Biochemist: The target is a Fur family ferric uptake regulator from Bacillota: MAAKQEEWKDEYQKICELLRHHSYKLTPQRQTILKAFLENEDQHLSAEDTFMMVKHNYPDIGLATVYRTLDLLAELGILQKNDFGDGRSRYEFNRKDEHHHHHLICIKCGNVSEFDGDLLESLEAEIEKRNGYQVVDHDLKFYGYCNKCKSTLD

The starting design is a 67-residue minibinder: SMSLLEFSMRFLRRVGNTDAQLREFKARHFEAKDDDDFYRIVREFIGRDRLEEIRQFERELRRFFRQ

Predicted starting complex, target first:
């Protein structure tokens, strides 16, 4: 709890400095959008999701402003934009570690969760061995039923 | 899953903006402060006397937001 709150503030400050470095203003609207993402970092928010969250604290926010802010943050590499097949772009913080985040998508409810790539080290080695490739990047998505939805399958 | 920037730039190219004008639009797009500022900038790049094109942008933008 306390460590999560301290990490949140540190990350916010780094983003503010990056925006200033590129000569972009940190408007009240942008601050509110950033805080919404930092408070929900474990979720893959669409622009509409973000808009609905932000309106609570900034009722005059426009949808184009939300989209433009997300476009900016993705352009600067702060957010990563993903398409999970439902026609809506979803955003998450761009991470700098060597392991890629992989996604599990529920085809019934649309829930998106993550798993780390520990299992992929042996798979990558086997793919390289069998195919004569040097693997430099990958992006894995698995589609299925989340724990809640699998209990309701007919 | 087209970004608002991509959507806007495709429309502006259709109405005659050059690559140089689109680069300027991209910069102005990120500098816009609110929705009113965004719409003003778009109308500037369409041409404020091109009312039919402005109305078409607004129609297409409404569809973009509903997807």
């Amino acid at each position: 709890m306390a460590a999560k709150q301290e990490e949140w503030k540190d990350e916010y400050q780094k983003i503010c400095e990056l925006l200033r470095h590129h000569s972009y203003k940190l408007t009240p609207q942008r601050q509110t959008i950033l805080k919404a993402f930092l408070e929900n970092e474990d979720q893959h928010l669409s622009a509409e999701d973000t808009f609905m969250m932000v309106k609570h604290n900034y009722p005059d926010i426009g949808l184009a402003t939300v989209y433009r802010t997300l476009d900016l943050l993705a352009e600067l590499g702060i957010l990563q934009k993903n398409d999970f097949g439902d026609g809506r772009s979803r955003y998450e913080f761009n991470r700098k570690d060597e392991h890629h985040h992989h996604h599990l998508i529920c085809i019934k409810c649309g829930n998106v969760s993550e798993f780390d790539g520990d299992l992929l080290e042996s798979l990558e080695a086997e793919i390289e061995k069998r195919n004569g490739y040097q693997v430099v990047d990958h992006d894995l998505k698995f589609y299925g039923y989340c724990n809640k939805c699998k209990s309701t399958l007919d | 899953s087209m970004s608002l920037l991509e959507f806007s730039m495709r429309f502006l190219r259709r109405v005659g903006n050059t690559d140089a004008q689109l680069r300027e639009f991209k910069a102005r797009h990120f500098e816009a402060k609110d929705d009113d500022d965004f719409y003003r900038i778009v109308r500037e790049f369409i041409g404020r006397d091109r009312l039919e094109e402005i109305r078409q942008f607004e129609r297409e933008l409404r569809r973009f937001f509903r997807q």

Where do they meet?

Structural biologist: Mainly along the target helix that carries L63 through E75. Binder L4, F38, F64 and F65 together cover target L63, A64, Y67 and R68, while binder F30 lies against target Y24, D71, L72 and E75. Binder D35 hydrogen bonds to the target backbone from L63 to T65. All structures and binding effects here are computed predictions, not laboratory measurements.

Biochemist: Call the best binder so far the parent sequence. What does L4K/F30I do to it?

Structural biologist: It is predicted to be very damaging, and no reliable pose emerges. Binder L4 covered target A64 and Y67, and F30 the patch around target L72. Adding a charge or losing the ring could each spoil that packing.

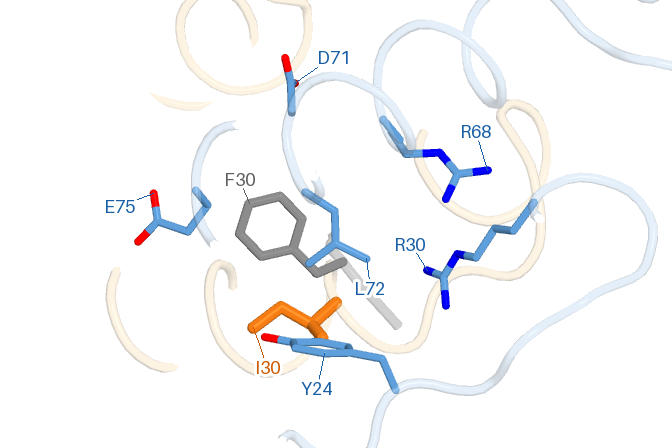
F30I overlaid on the parent pose near target Y24 and L72, with the old side chain gray, the new orange and target residues blue. Only one of the repeated predictions is pictured each time, with dashes for its possible hydrogen bonds; the description keeps to bonds found in a majority of the models.

Biochemist: And S1G/H29L?

Structural biologist: Predicted affinity is far lower, with the binder's placement uncertain. Binder S1 bonded through its backbone, as glycine still could. Binder H29 touched target R68 and hydrogen bonded to D71, a bond leucine's side chain cannot make, so it is a plausible suspect.

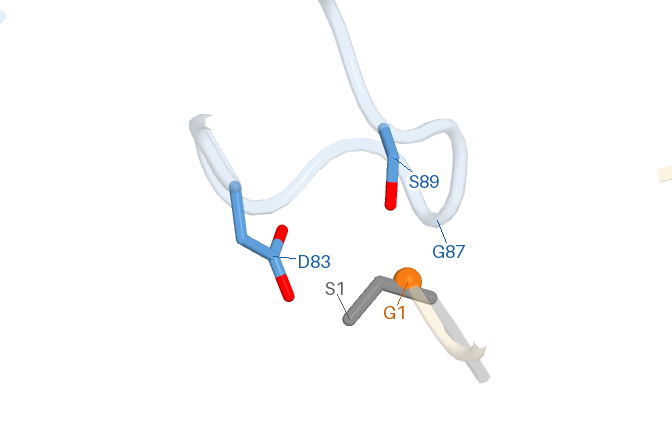
S1G beside target D83, G87 and S89.

Biochemist: What about K26R/F64I?

Structural biologist: The pair is predicted to impair binding severely, leaving no dependable pose. Arginine could in principle preserve the salt bridge to target E75, whereas isoleucine lacks the ring that met target Y67, but the effects cannot be separated.

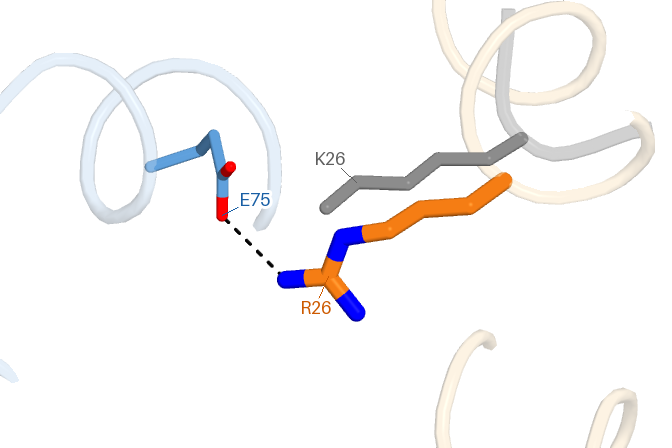
K26R beside target E75.

Biochemist: How does A32K/F64L fare?

Structural biologist: It is predicted to bind far more weakly, and its contacts cannot be assigned. Binder A32 sat against target R68 and bonded to it through the backbone. Lysine might repel that arginine, while leucine may replace the ring against target Y67 poorly.

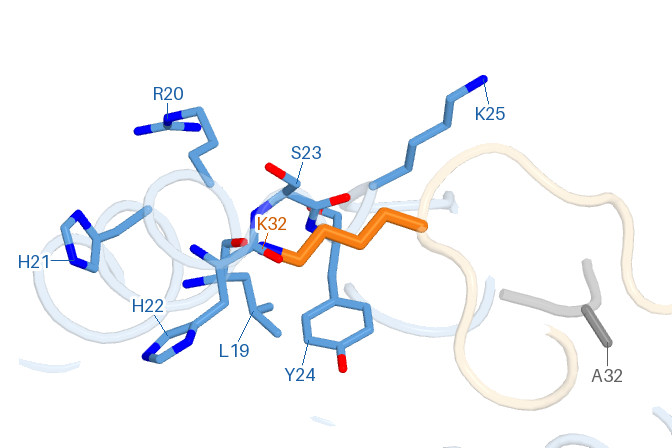
A32K overlaid on the parent pose, with target L19 through K25.

Biochemist: And E31R/K33E?

Structural biologist: This variant is predicted to bind more tightly and becomes the parent sequence. Both old residues only grazed the target. Now binder R31 rests on target Y24 and hydrogen bonds to the backbone of H22 and S23, while binder E33 forms a salt bridge with target K25. Either charge reversal, or both, may account for the gain.

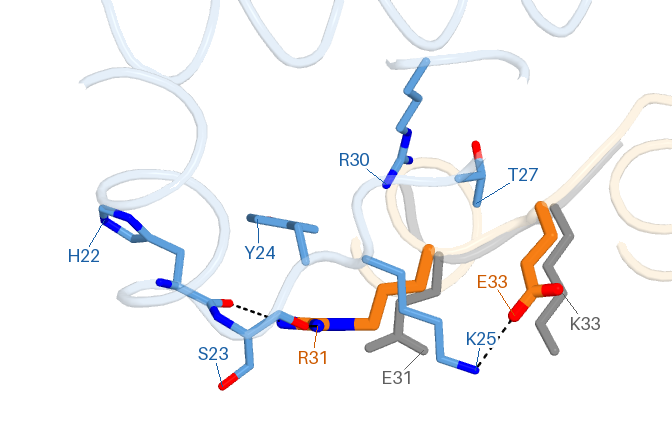
E31R/K33E near target H22, S23, Y24 and K25.

Biochemist: What happens with H29R/R31Y?

Structural biologist: Predicted affinity is lower. Binder R29 still meets target R68, adding a backbone bond. Binder Y31 keeps target Y24 but loses the bonds to H22 and S23. The salt bridge to target E75 and bonds to target D71 and S89 also disappear, so the cost may be distributed.

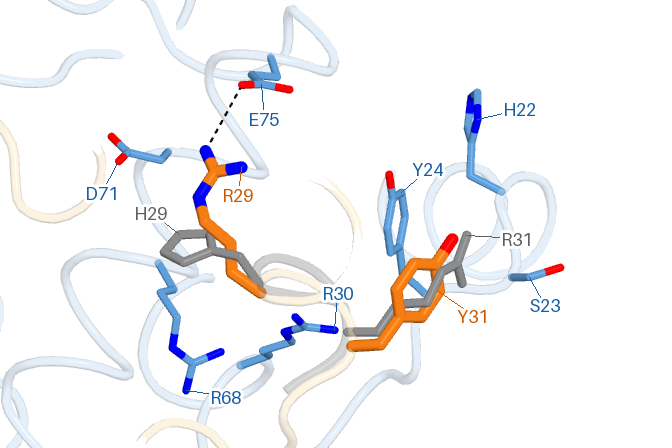
H29R/R31Y near target H22, S23, Y24 and R68.

Biochemist: And S1Y/F30S?

Structural biologist: These edits are predicted to destabilize the complex greatly, with no trustworthy arrangement. In this parent, binder S1 hydrogen bonds to target S89. Tyrosine may disturb that, and serine at binder position 30 is probably too small and polar to cover target Y24 and L72.

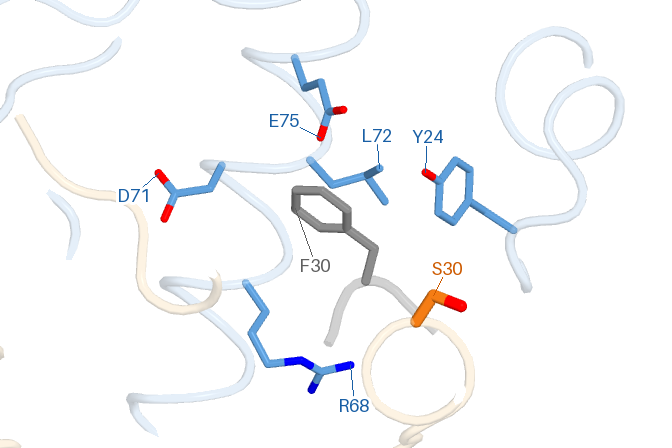
F30S near target Y24, D71, L72 and E75.

Biochemist: What about S1G alone?

Structural biologist: It is predicted to be tolerated, with essentially no change, so the parent sequence keeps serine. Glycine bonds to target K81 and S89 through its backbone, suggesting the side chain is dispensable. That points to H29L in the earlier pair, although the parent differed.

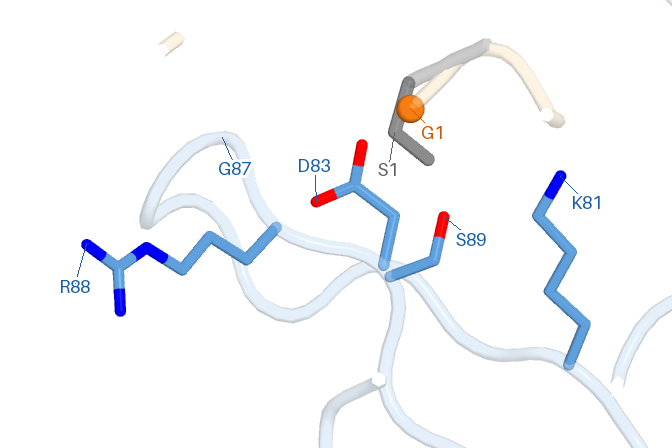
S1G near target K81, D83 and S89.

Biochemist: And M2E/A27R?

Structural biologist: The pair is predicted to be advantageous, and both edits are carried forward. The contacts do not explain why: binder position 2 only brushes target K81 before and after, position 27 has no lasting contact, and binder R31 loses its bond to target S23.

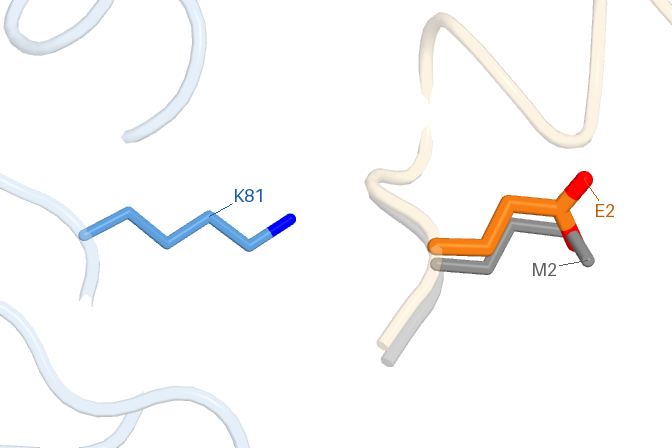
M2E beside target K81.

Biochemist: How does H29W/D34L compare?

Structural biologist: Predicted affinity falls sharply, and the pose is unresolved. Both original binder residues bonded to target R68 through their backbones. A bulky tryptophan or a hydrophobic leucine in the loop might distort that geometry.

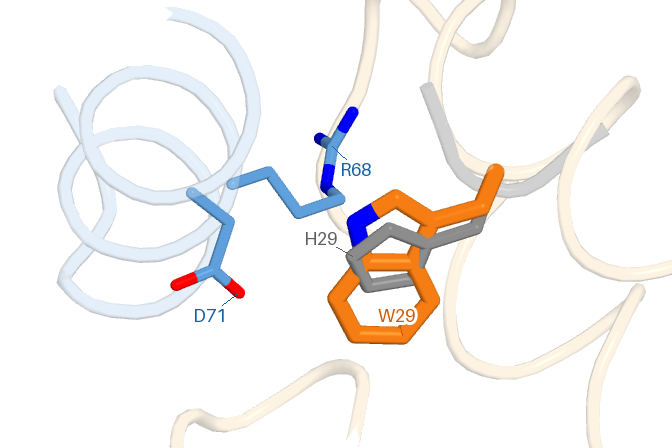
H29W near target R68 and D71.

Biochemist: And K26R/H29W?

Structural biologist: This variant is predicted to bind much more weakly. Binder R26 retains the salt bridge to target E75, and binder W29 still touches target R68 but loses the backbone bond. Tryptophan may fit poorly, though such modest contact changes hardly explain the size of the loss.

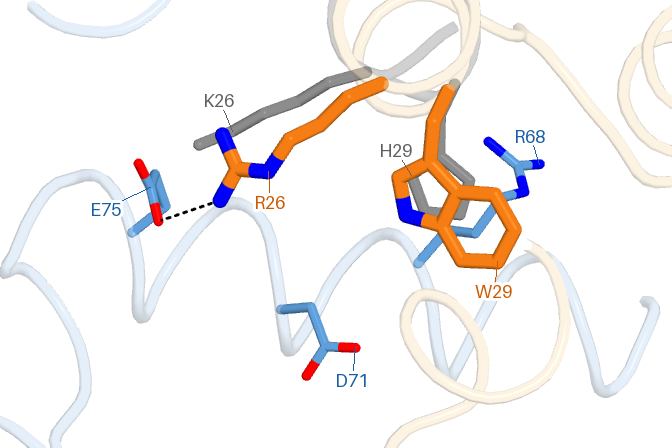
K26R/H29W near target R68, D71 and E75.

Biochemist: What does F30L/E33N do?

Structural biologist: It is predicted to impair binding greatly. Leucine keeps phenylalanine's target partners, but neutral asparagine gives up the salt bridge to target K25, and binder D35 loses its bond to target L63. New contacts elsewhere apparently do not compensate. The lost charge, the smaller side chain or both could be responsible.

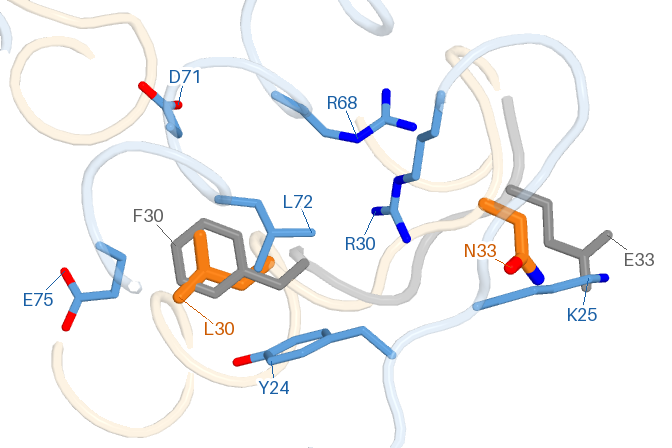
F30L/E33N near target Y24, K25 and L72.

Biochemist: And F30L/F65R?

Structural biologist: The combination is predicted to be highly damaging and yields no credible pose. Besides removing the ring near target L72, it puts a charge where binder F65 covered target L63, A64 and Y67, a surface probably better suited to a hydrophobic group.

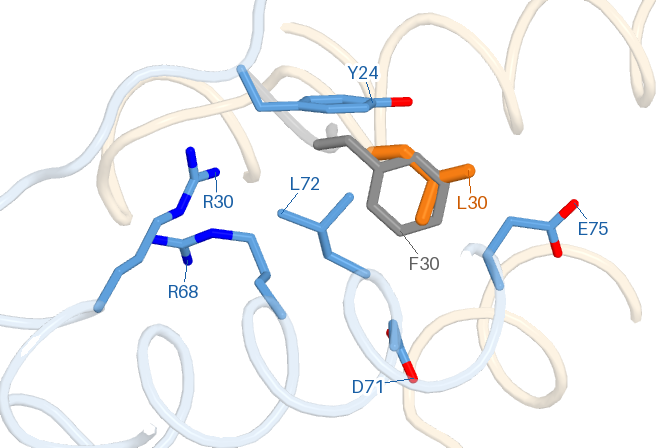
F30L near target Y24, D71, L72 and E75.

Biochemist: What about K26R/F38I?

Structural biologist: Much weaker binding is predicted, with no clear placement. Binder K26 paired with target E75, and binder F38 lay across target A64 and R68, which shorter, branched isoleucine may struggle to reach. K26R never appears alone, so it cannot be cleared.

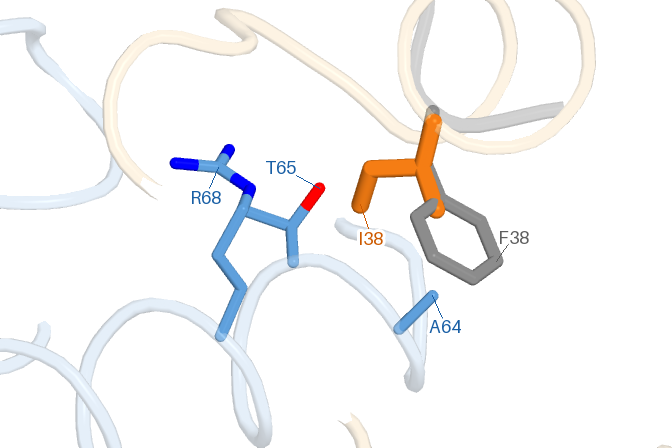
F38I near target A64, T65 and R68.

Biochemist: And L4P/F38I?

Structural biologist: This pair is predicted to destabilize the complex severely. Binder P4 keeps target Y67 but loses A64, and binder I38 scarcely reaches target A64 or R68. Binder L5 and D35 each lose a hydrogen bond, although binder S1 and S3 gain contacts. Poorer coverage of target A64 is a likely cost, and proline may also reshape the start of the binder's first helix.

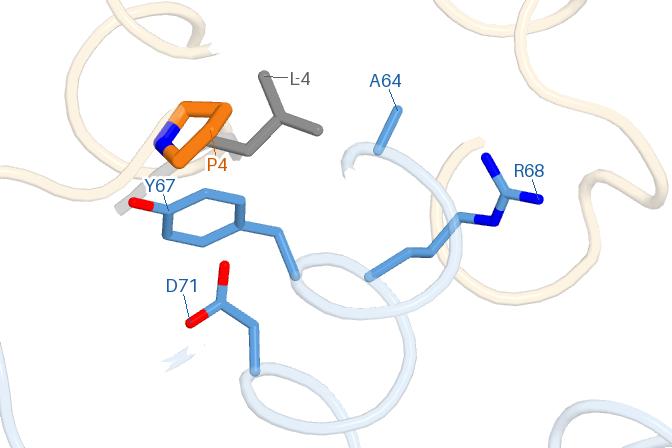
L4P near target A64, Y67 and D71.

Biochemist: How does S3R/F30N fare?

Structural biologist: Its predicted affinity is far lower, and the new contacts are uncertain. Binder S3 only skimmed target D71 and K81, whereas binder F30 was extensively packed, so a small polar amide replacing that ring seems the likelier cause.

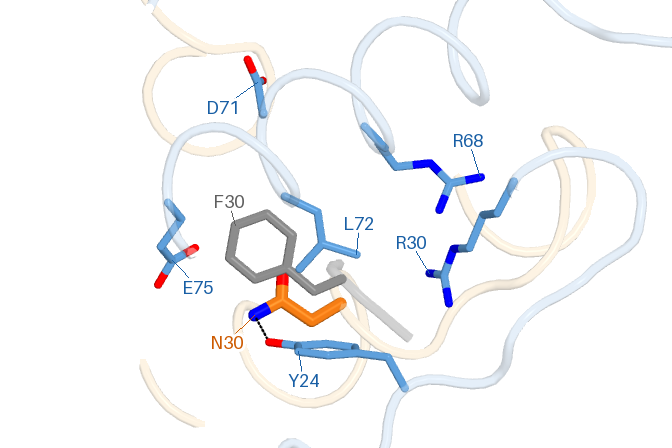
F30N near target Y24, D71, L72 and E75.

Biochemist: And H29Y?

Structural biologist: This edit is predicted to improve binding and joins the parent sequence. Tyrosine keeps histidine's packing and backbone bond with target R68, and adds packing and a hydrogen bond with target D71 that the immediate parent lacked. A single ring with a polar tip may span those residues better than leucine, arginine or tryptophan, though those appear only alongside other edits.

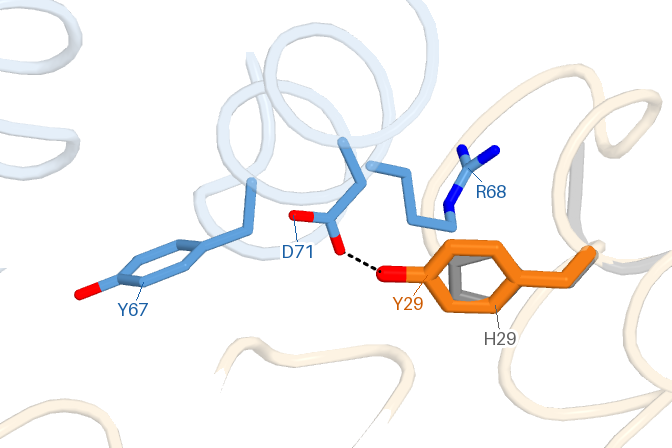
H29Y near target Y67, R68 and D71.

Biochemist: What about S3W?

Structural biologist: It is predicted to bind more weakly. Where serine made only glancing contact, tryptophan lies against target D71, A74 and K81. Binder E2 and L4 gain backbone bonds, while binder S1 loses one to target D83. The added contacts do not explain the decline; the rearranged terminus may be strained.

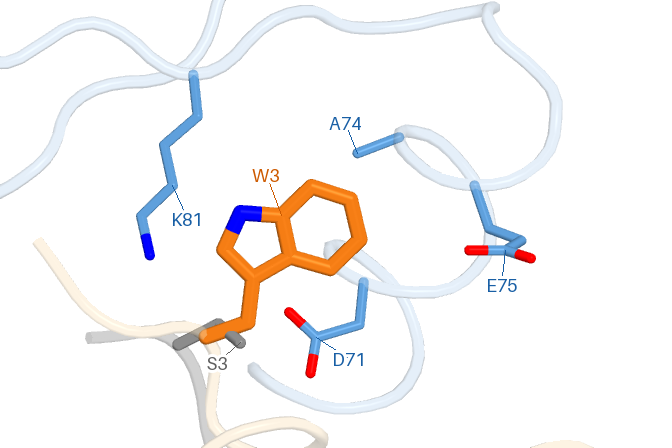
S3W near target D71, A74 and K81.

Biochemist: Which design is best overall?

Structural biologist: The one carrying M2E/A27R/H29Y/E31R/K33E, which has a confidently modelled interface and is predicted to bind far more tightly than the start: SESLLEFSMRFLRRVGNTDAQLREFKRRYFRAEDDDDFYRIVREFIGRDRLEEIRQFERELRRFFRQ

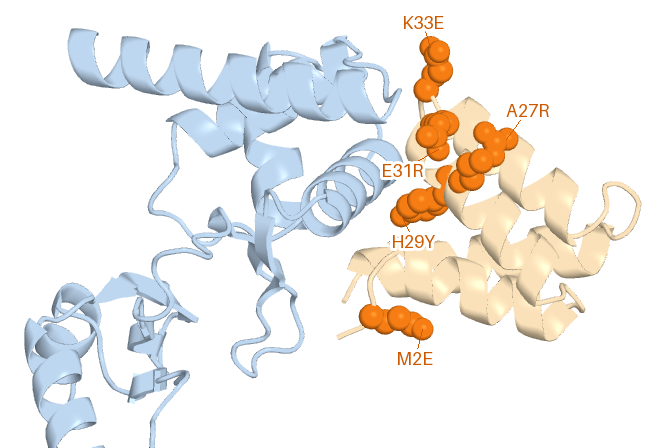
The final complex, with the target pale blue, the binder pale orange and side chains that differ from the start as orange spheres.

Biochemist: What does this target want from a binder?

Structural biologist: The predictions favor a hydrophobic core: binder F30 against target Y24 and L72, and binder L4, F38, F64 and F65 around target A64 and Y67. Variants with smaller, polar or charged replacements there are all predicted to bind far more weakly, though each carries paired edits.

Around that core, they favor tyrosine at binder position 29, spanning target R68 and D71, and the binder pair R31 and E33, which reach the backbone of target H22 and the charge of target K25. The best design also keeps binder K26 opposite target E75, the loop backbone against target R68, and binder D35, never edited, bonded around target T65. Binder position 1 accepts serine or glycine. Tryptophan looks best avoided at binder position 3, and probably at 29, since extra bulk need not raise predicted affinity.